The target was a dinitrogenase iron-molybdenum cofactor biosynthesis protein from Methanomicrobiales, or possibly one domain of it. The site combined a helix and loop near the C-terminus with neighbouring strands, loops and the N-terminus. The binder was an antibody Fv, numbered here sequentially along each chain. All structures were computed, and every verdict on binding was a prediction from a modelled interface, never a measurement.

Target sequence: MIVCITARTKDTDAPAEQRFARAPYFVFVDTETGKSESVENPLIDAAGGVGPRAVQMLSEHGATVLITGQVGGNAARALEAGGIKVYAYRGSGSVADALAAYTAGNLQPIPLA

Starting design: VH: EVQLVESGAEVKKPGSSVKVSCKASGDTFSDFAISWVRQAPGQGLEWMGGIDAYYGRANYAQKFQGRVTITADESTSTAYMELSSLRSEDTAVYYCARLALLLVSSGQFRYAMAVWGQGTTVTVSS VL: QSALTQPASVSGSLGQSVTISCTGSSSDIGRYGFVSWYQQHPGKAPNLMIYDTKRPSGVSNRFSGSKSGNTASLTISGLQAEDEADYYCSSSRGASSTVFGGGTKLTVL

The predicted pose of the binder on its target:
């Protein structure tokens, strides 16, 4: 499956980012291959409507799981409609720390309803 | 602080089957990967197989192919290992372990057994 | 399962260092392989100590991992009595395949 983690910089050792739709980078990890792709977010400075547009980016990359600190109401509705499960990482660690915590079962889900 | 809790000790006769459960406490909503590892008295660790609950795919060590069945119930965060046609040499402690995906180099993640159950003793005797 | 070869035992004195080796194929350890190290005290479940060359959070920096060619090594510096345990190397490729070495008993003298 493909997991998306919000990040402050390009690298997989990058600090995790708590914002979803305005995160500087989205890191996509294929949990079968262990390979990752970092995608610069074009929406970081957009005027509005960023939640649903960010969700569309996730869906286009095949993500079914999002790890982030929080999601706004419009993003939450779009994530639920897109069948993307969301887990909270609010620690001070990296993208790698967030993914390790998710796969180990140490992250709590963010309710989308 | 996920914990894996395994079912209790079992005493079995040769030729029977045993089914060990492994329940992840604290999170029932995340997908998980579980491996099963056994250890005979005074012996080393032996990987039996594992399952990825997201895909429902199990893989088995060649030695156990045809005798072991590994399943998962995502709704209860529980994995099961069933070993059939038991022999005395199947007397062992049976561990479950949850895999975590860990960064080993830039852009490269690998699985390791990060969380272990307490082990289930299975004794096979006539 | 393919064999990962470990010495049956090693020993070291308090405060010294020991190295435990794990030798396998290039697909298990070398260019394409990945090795983890587990510590097991008597009567207890194994505990992850090293994944490739990195330490999990909470593992003492006295433990380090390295690899060269088809050999992975676990080094324990500043030996303490509680380091006396069995140590296993393991090779994995994703969630679908794992093999363990035969284990090494560490005795602290």
């Amino acid at each position: 499956m493909i997991v998306c983690i919000t990040a402050r910089t390009k690298d997989t050792d990058a600090p995790a980012e708590q914002r979803f739709a305005r995160a500087p980078y989205f890191v996509f990890v294929d949990t079968e291959t262990g390979k990752s792709e970092s995608v610069e977010n074009p929406l970081i400075d957009a005027a509005g409507g960023v939640g649903p547009r960010a969700v569309q980016m996730l869906s286009e990359h095949g993500a079914t799981v999002l790890i982030t600190g929080q999601v706004g109401g419009n993003a939450a509705r779009a994530l639920e409609a897109g069948g993307i499960k969301v887990y909270a990482y609010r620690g001070s660690g990296s993208v790698a720390d967030a993914l390790a915590a998710y796969t180990a079962g140490n992250l709590q889900p963010i309710p989308l309803a | 602080e996920v914990q894996l809790v395994e079912s209790g000790a079992e005493v079995k006769k040769p030729g029977s089957s045993v089914k060990v459960s492994c329940k992840a406490s604290g999170d029932t909503f995340s997908d998980f990967a579980i491996s099963w590892v056994r250890q005979a008295p005074g012996q080393g660790l032996e990987w039996m197989g594992g399952i990825d609950a997201y895909y429902g795919r199990a893989n088995y060590a060649q030695k156990f192919q045809g005798r072991v069945t590994i399943t998962a119930d995502e709704s209860t965060s529980t994995a099961y290992m069933e070993l059939s046609s038991l022999r005395s040499e199947d007397t062992a402690v049976y561990y479950c372990a949850r895999l975590a995906l860990l960064l080993v180099s830039s852009g490269q993640f690998r699985y390791a057994m990060a969380v272990w159950g307490q082990g289930t003793t299975v004794t096979v005797s006539s | 399962q393919s064999a990962l070869t470990q010495p049956a035992s090693v020993s070291g004195s308090l405060g010294q260092s020991v190295t435990i080796s794990c030798t396998g194929s290039s697909s298990d350890i070398g260019r394409y392989g990945f090795v983890s190290w587990y510590q097991q005290h008597p009567g207890k479940a194994p505990n992850l100590m090293i994944y490739d060359t990195k330490r999990p959070s909470g593992v003492s920096n006295r433990f380090s991992g390295s690899k060269s060619g088809n050999t992975a090594s676990l080094t324990i510096s500043g030996l303490q009595a509680e380091d006396e345990a069995d140590y296993y190397c393991s090779s994995s490729r994703g969630a679908s395949s794992t093999v363990f070495g035969g284990g090494t008993k560490l005795t602290v003298l």

At the start, the third VH loop laid Leu101, Leu102, Leu103 and Phe109 against the target's helix and its surroundings. The first two VH loops reached target Met1, Glu32 and Tyr87.

Trial 1 made the replacements VH p.Asp31Tyr/p.Phe109Asn. Asp31 had touched target Met1, while Phe109 had nestled among target Thr12, Val29, Gly34, Ala96 and Leu99. Computed binding went down. The pose shifted, Tyr31 added target Thr103 as a neighbour, and Asn109 hydrogen-bonded to the target backbone at Thr31, Glu32 and Gly34. These polar bonds probably could not repay the loss of a ring from a largely hydrophobic patch, though Tyr31 may have contributed.

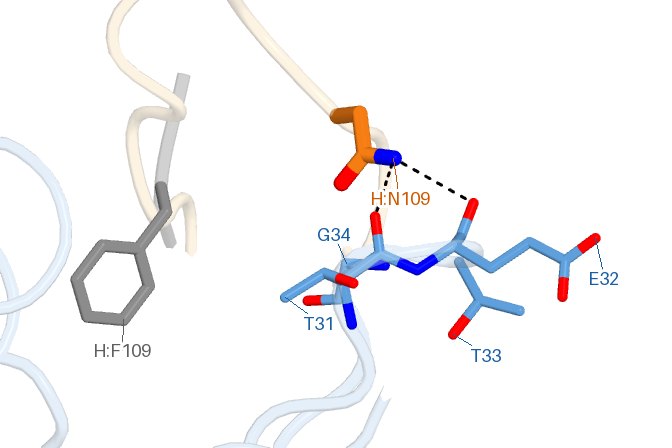
VH p.Phe109Asn by target Thr31 to Gly34, with the old binder laid onto the new pose, the old side chain gray, the new one orange and target residues blue. Dashes in these pictures mark polar contacts in a single prediction; some don't hold up in repeat predictions, and the text doesn't count them.

Trial 2 applied VH p.Gln108Leu/p.Ala114Leu, both in the third loop, to the starting design. Gln108 had grazed target Gly34 and Lys35, and Ala114 had no stable contact. The modelled interaction got stronger, and this design became the current lead. Leu108 brushed target Thr33 to Lys35, Leu114 just reached target Ala104, and VH Arg110 gained a hydrogen bond to the backbone of target Thr33. Either leucine may have helped settle the loop.

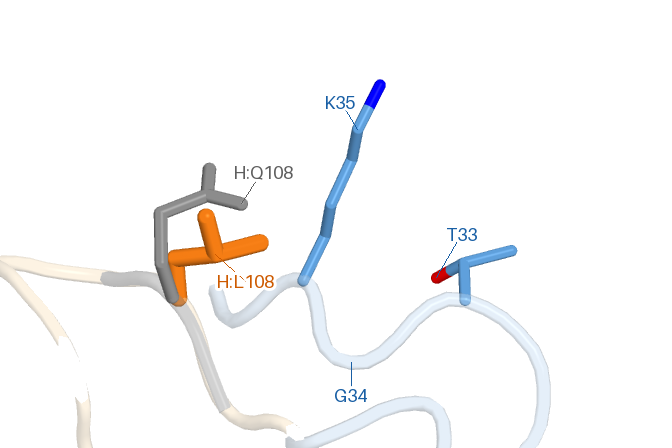
VH p.Gln108Leu beside target Thr33, Gly34 and Lys35.

Trial 3 introduced VH p.Arg57Tyr/p.Arg98Thr. Arg57, in the second loop, had formed a salt bridge with target Glu32. Arg98, at the base of the third, had hydrogen-bonded to the backbone of target Thr103 and leaned on Ala104. Computed binding went down sharply. No reliable pose emerged, so new contacts could not be read. Both replacements removed a positive charge, plausibly giving up polar anchors at separate parts of the site.

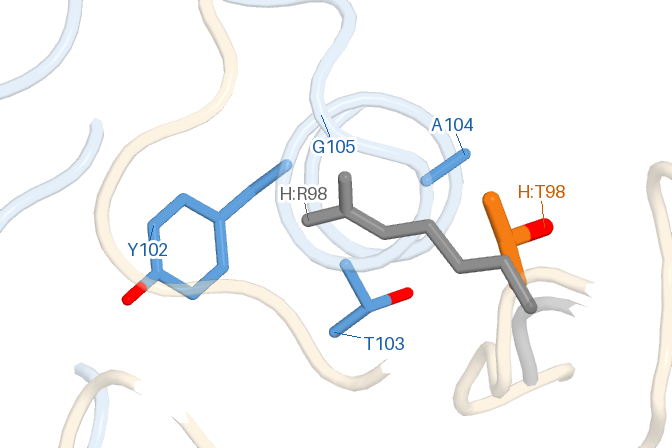
VH p.Arg98Thr near target Tyr102 to Gly105.

Trial 4 tested VH p.Gly107Leu/p.Phe109Asn. The Gly107 backbone had hydrogen-bonded to target Thr12 and Ser36, and Phe109 had covered the patch around target Val29 and Leu99. The variant was far inferior by the score and could not be placed with confidence. Losing the ring was a likely cause, and leucine may also have resisted a backbone turn that glycine allowed.

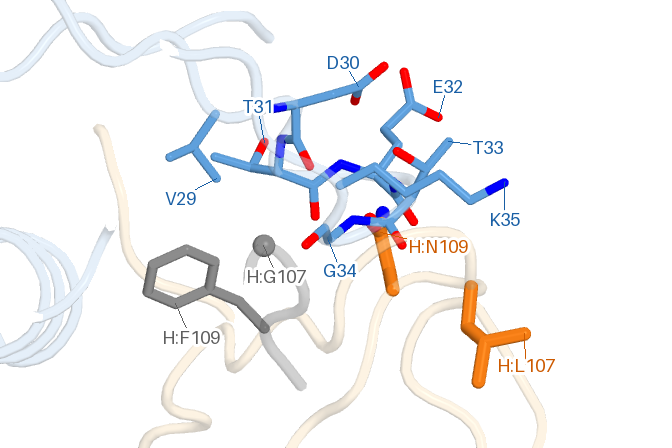
VH p.Gly107Leu/p.Phe109Asn laid onto the earlier pose, with target Val29 to Lys35.

Trial 5 paired VH p.Thr28Ala with VL p.Thr98Ser. Thr28, in the first VH loop, had lightly touched target Tyr87, Gln108 and Pro109, while Thr98, in the third VL loop, had no lasting contact. Computed binding went up, and both replacements joined the current lead. Neither new residue held a contact, but VH Arg98 gained a hydrogen bond to the backbone of target Ala104. A smaller residue at VH position 28 may have eased the fit, although the VL replacement could also have mattered.

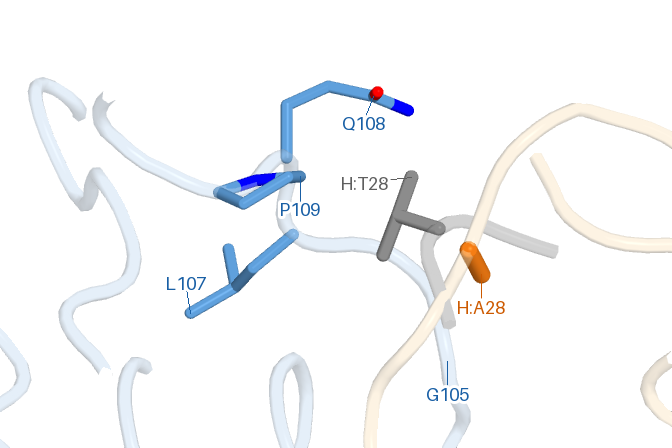
VH p.Thr28Ala with target Gly105, Leu107, Gln108 and Pro109.

Trial 6 made VH p.Tyr55Phe/p.Phe109Glu. Tyr55, in the second loop, had hydrogen-bonded to target Glu32 and the Met1 backbone, and Phe109 had occupied its hydrophobic patch. The modelled interaction got much weaker, leaving no trustworthy pose. Phenylalanine lacked the hydroxyl for those bonds, and glutamate brought a charge that would be costly to bury. Either could have accounted for the loss.

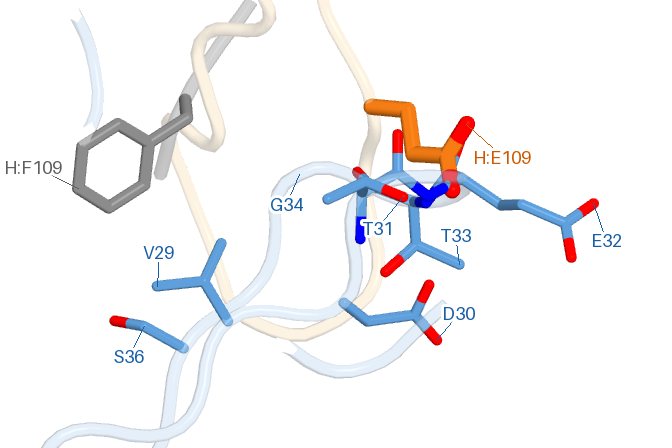
VH p.Phe109Glu laid onto the earlier pose, with target Val29 to Gly34 and Ser36.

Trial 7 tested VH p.Ala53Val, at a second-loop position with no persistent target contact. Computed binding stayed about the same, and the current lead was retained. Valine made no stable contact either, so its extra bulk apparently found nothing on the target to cover.

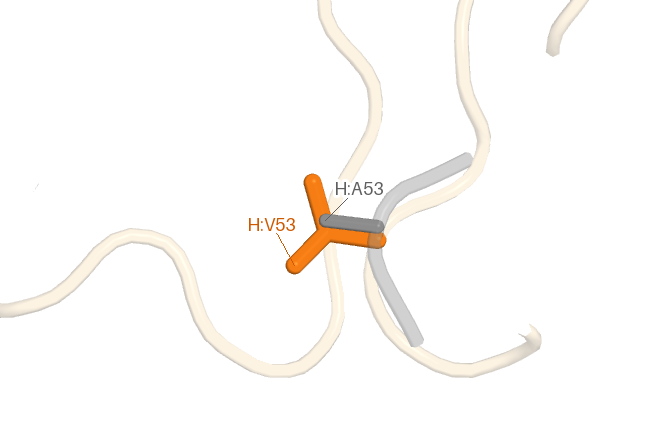
VH p.Ala53Val, with no target residue near enough to draw.

Trial 8 introduced VH p.Asp27Asn/p.Arg98Tyr. Asp27, in the first loop, had skimmed target Gln108 and Pro109, while Arg98 had bonded to the backbone of target Thr103 and Ala104. By the score this design was far inferior, and its pose was unresolved. Arginine can donate hydrogen bonds to the carbonyls exposed at the end of a helix, an arrangement tyrosine would struggle to reproduce. That seemed the likelier cause, but it was not isolated.

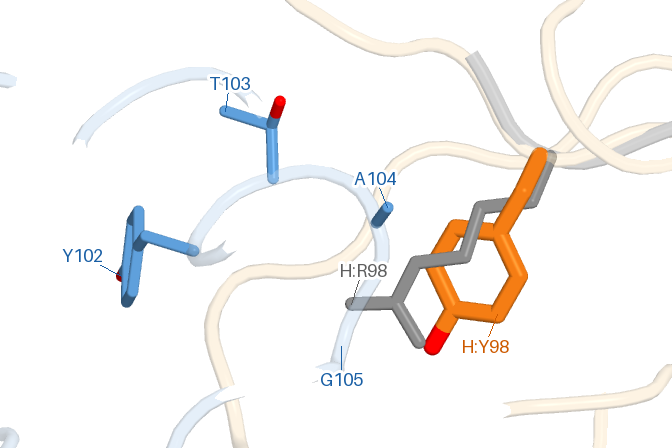
VH p.Arg98Tyr beside target Tyr102 to Gly105.

Trial 9 combined VH p.Arg98Glu/p.Gly107Asp. Arg98 had held the end of the target helix, and Gly107 had bonded to target Thr12 and Ser36. Computed binding went down steeply, with no dependable pose. Glutamate would normally be unable to donate bonds to the helix carbonyls, and aspartate may have strained the loop.

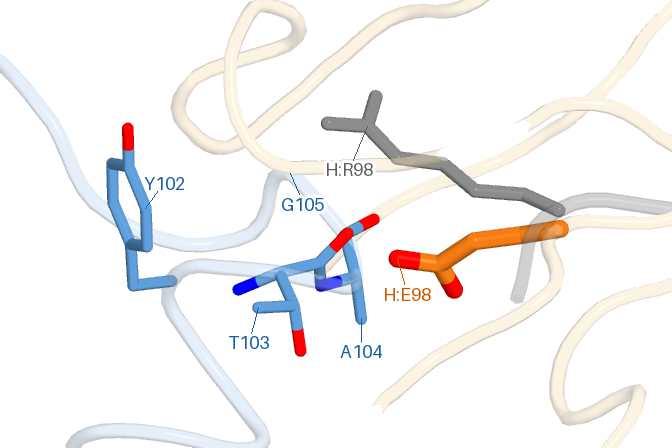
VH p.Arg98Glu laid onto the earlier pose, near target Tyr102 to Gly105.

Trial 10 made the single replacement VH p.Leu103Ser. The leucine had rested against target Thr12, Asp13 and Ala96. The modelled interaction got far weaker, and the binder could no longer be reliably placed. Here the loss belonged to one position. Small, polar serine presumably could not cover the surface that leucine had buried.

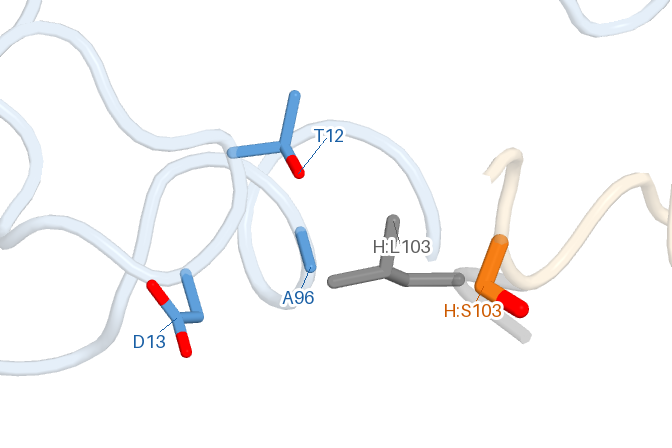
VH p.Leu103Ser laid onto the earlier pose, with target Thr12, Asp13 and Ala96.

Trial 11 tested VH p.Ala28Thr/p.Leu99Glu. Ala28 had no stable contact, and VH Leu99, in the third loop, had grazed target Thr103 and Ala104. The result was inferior by the score. The restored threonine lay against target Tyr87 and Leu107 and bonded to the latter's backbone, while Glu99 only brushed Thr103. Added contacts thus did not guarantee a gain. A negative charge near the helix end may have been unfavourable, or threonine may have fitted less well than alanine.

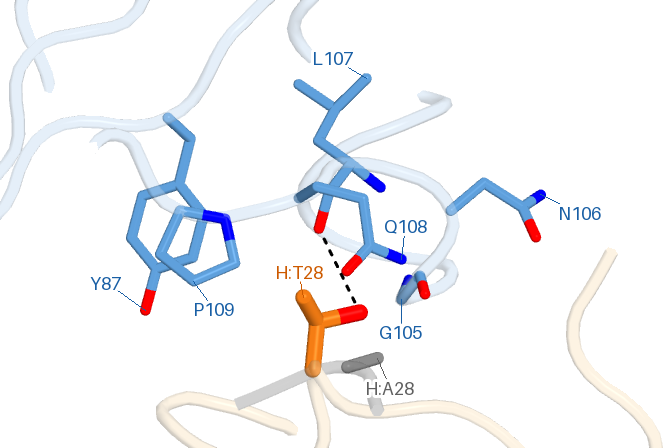
VH p.Ala28Thr with target Tyr87 and Gly105 to Pro109.

Trial 12 introduced VH p.Leu102Phe. In the current lead, this leucine had only glanced off target Ala100. Computed binding went up, and the replacement was carried forward. Phe102 sat firmly against Ala100, although VH Val2 lost its packing against target Asn106. Alanine's short side chain probably left a shallow helix surface that a broad ring covered better.

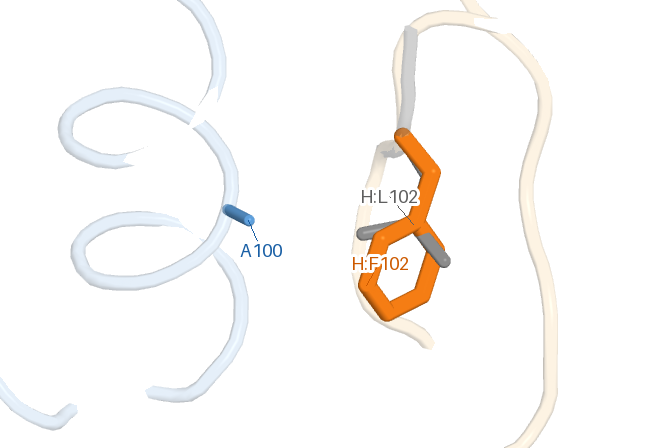
VH p.Leu102Phe beside target Ala100.

Trial 13 made VL p.Ser92Leu in the third VL loop, where serine had no lasting target contact. The modelled interaction got weaker. Leucine made no such contact either, but VH Leu108 lost its packing with target Lys35, as did VH Phe109 with target Thr12. Meanwhile VH Val2 and Gly107 regained contacts. The effect seemed indirect, and these mixed changes did not clearly explain it.

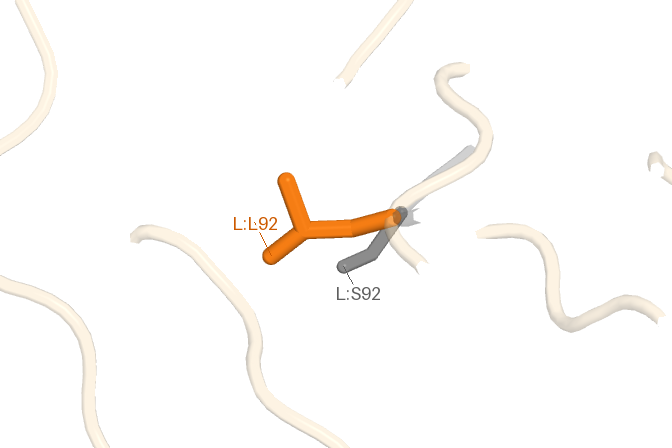
VL p.Ser92Leu, with no target residue close enough to show.

Trial 14 combined VH p.Gly26His/p.Leu103Tyr. Gly26, in the first loop, had just reached target Gly105, and Leu103 had lain against target Thr12, Asp13 and Ala96. Computed binding went down. His26 held no contact, and Tyr103 kept the same partners as leucine. VH Gly107 gained bonding to target Ser36, while VH Leu108 lost its packing with Lys35. Tyrosine may have fitted less neatly, or the first loop may have needed glycine's flexibility.

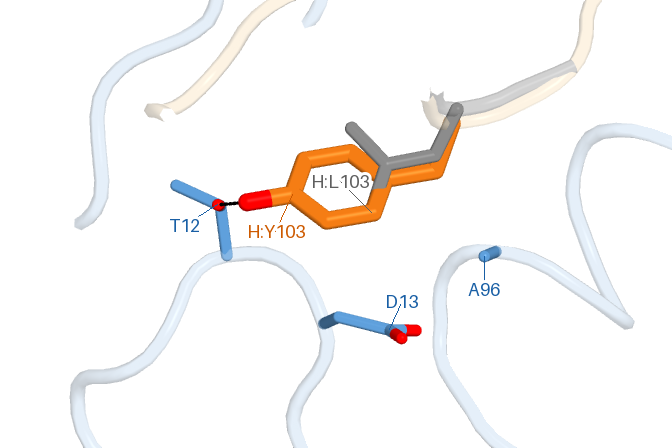
VH p.Leu103Tyr among target Thr12, Asp13 and Ala96.

Trial 15 tested VH p.Phe29Tyr/p.Leu101Trp. The Phe29 backbone had hydrogen-bonded to target Tyr87. Leu101 had sat among target Thr31, Leu99 and Thr103, with its backbone bonded to Thr103. The variant proved far inferior by the score and yielded no credible pose. Tryptophan was probably too large for that space, though the added hydroxyl at position 29 could also have disturbed the first loop.

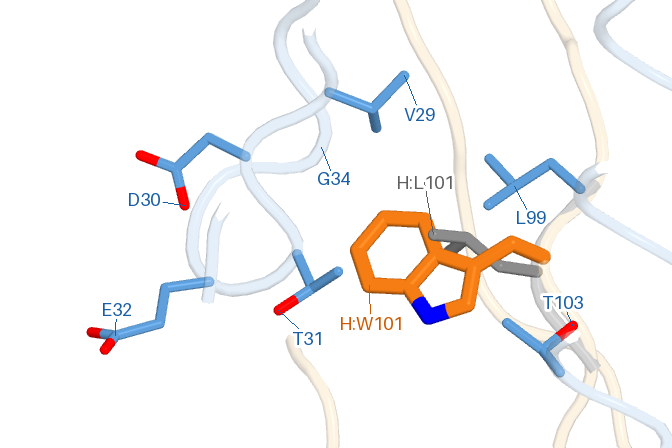
VH p.Leu101Trp with target residues including Val29, Thr31, Leu99 and Thr103.

The best design overall came from trial 12, and its computed binding was far above that of the start. It carried VH p.Thr28Ala/p.Leu102Phe/p.Gln108Leu/p.Ala114Leu and VL p.Thr98Ser.

Final design: VH: EVQLVESGAEVKKPGSSVKVSCKASGDAFSDFAISWVRQAPGQGLEWMGGIDAYYGRANYAQKFQGRVTITADESTSTAYMELSSLRSEDTAVYYCARLALFLVSSGLFRYAMLVWGQGTTVTVSS VL: QSALTQPASVSGSLGQSVTISCTGSSSDIGRYGFVSWYQQHPGKAPNLMIYDTKRPSGVSNRFSGSKSGNTASLTISGLQAEDEADYYCSSSRGASSSVFGGGTKLTVL

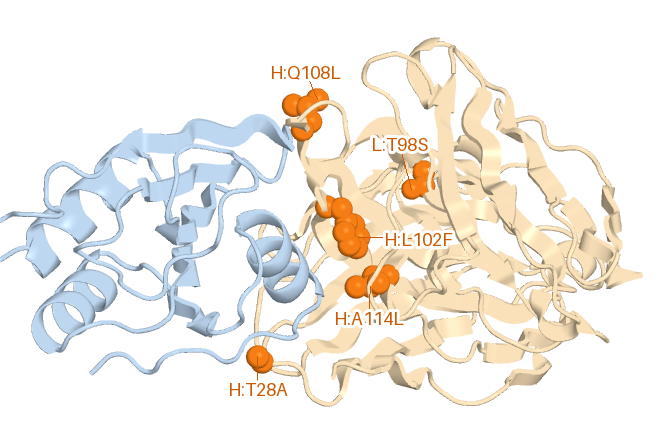
The final complex, with the target pale blue, the binder pale orange and side chains that differ from the start as orange spheres.

Against this target, the predictions favoured an interface carried by VH, chiefly by hydrophobic side chains in its third loop. The clearest evidence supported Leu103 against target Thr12, Asp13 and Ala96, and Phe102 over target Ala100. Combined replacements also pointed to keeping a medium-sized Leu101, an aromatic Phe109 and a flexible Gly107. Around this core, the favoured designs retained polar anchors, with VH Arg98 at the end of the target helix and VH Tyr55 and Arg57 at target Glu32. Leucines at VH 108 and 114 were favoured as a pair, as was VH Ala28 with VL Ser98. The predictions argued against small polar or charged residues in the hydrophobic core and against leucine at VL 92. With less certainty, they also disfavoured extra bulk at VH 101 or 103 and the loss of arginine at VH 98.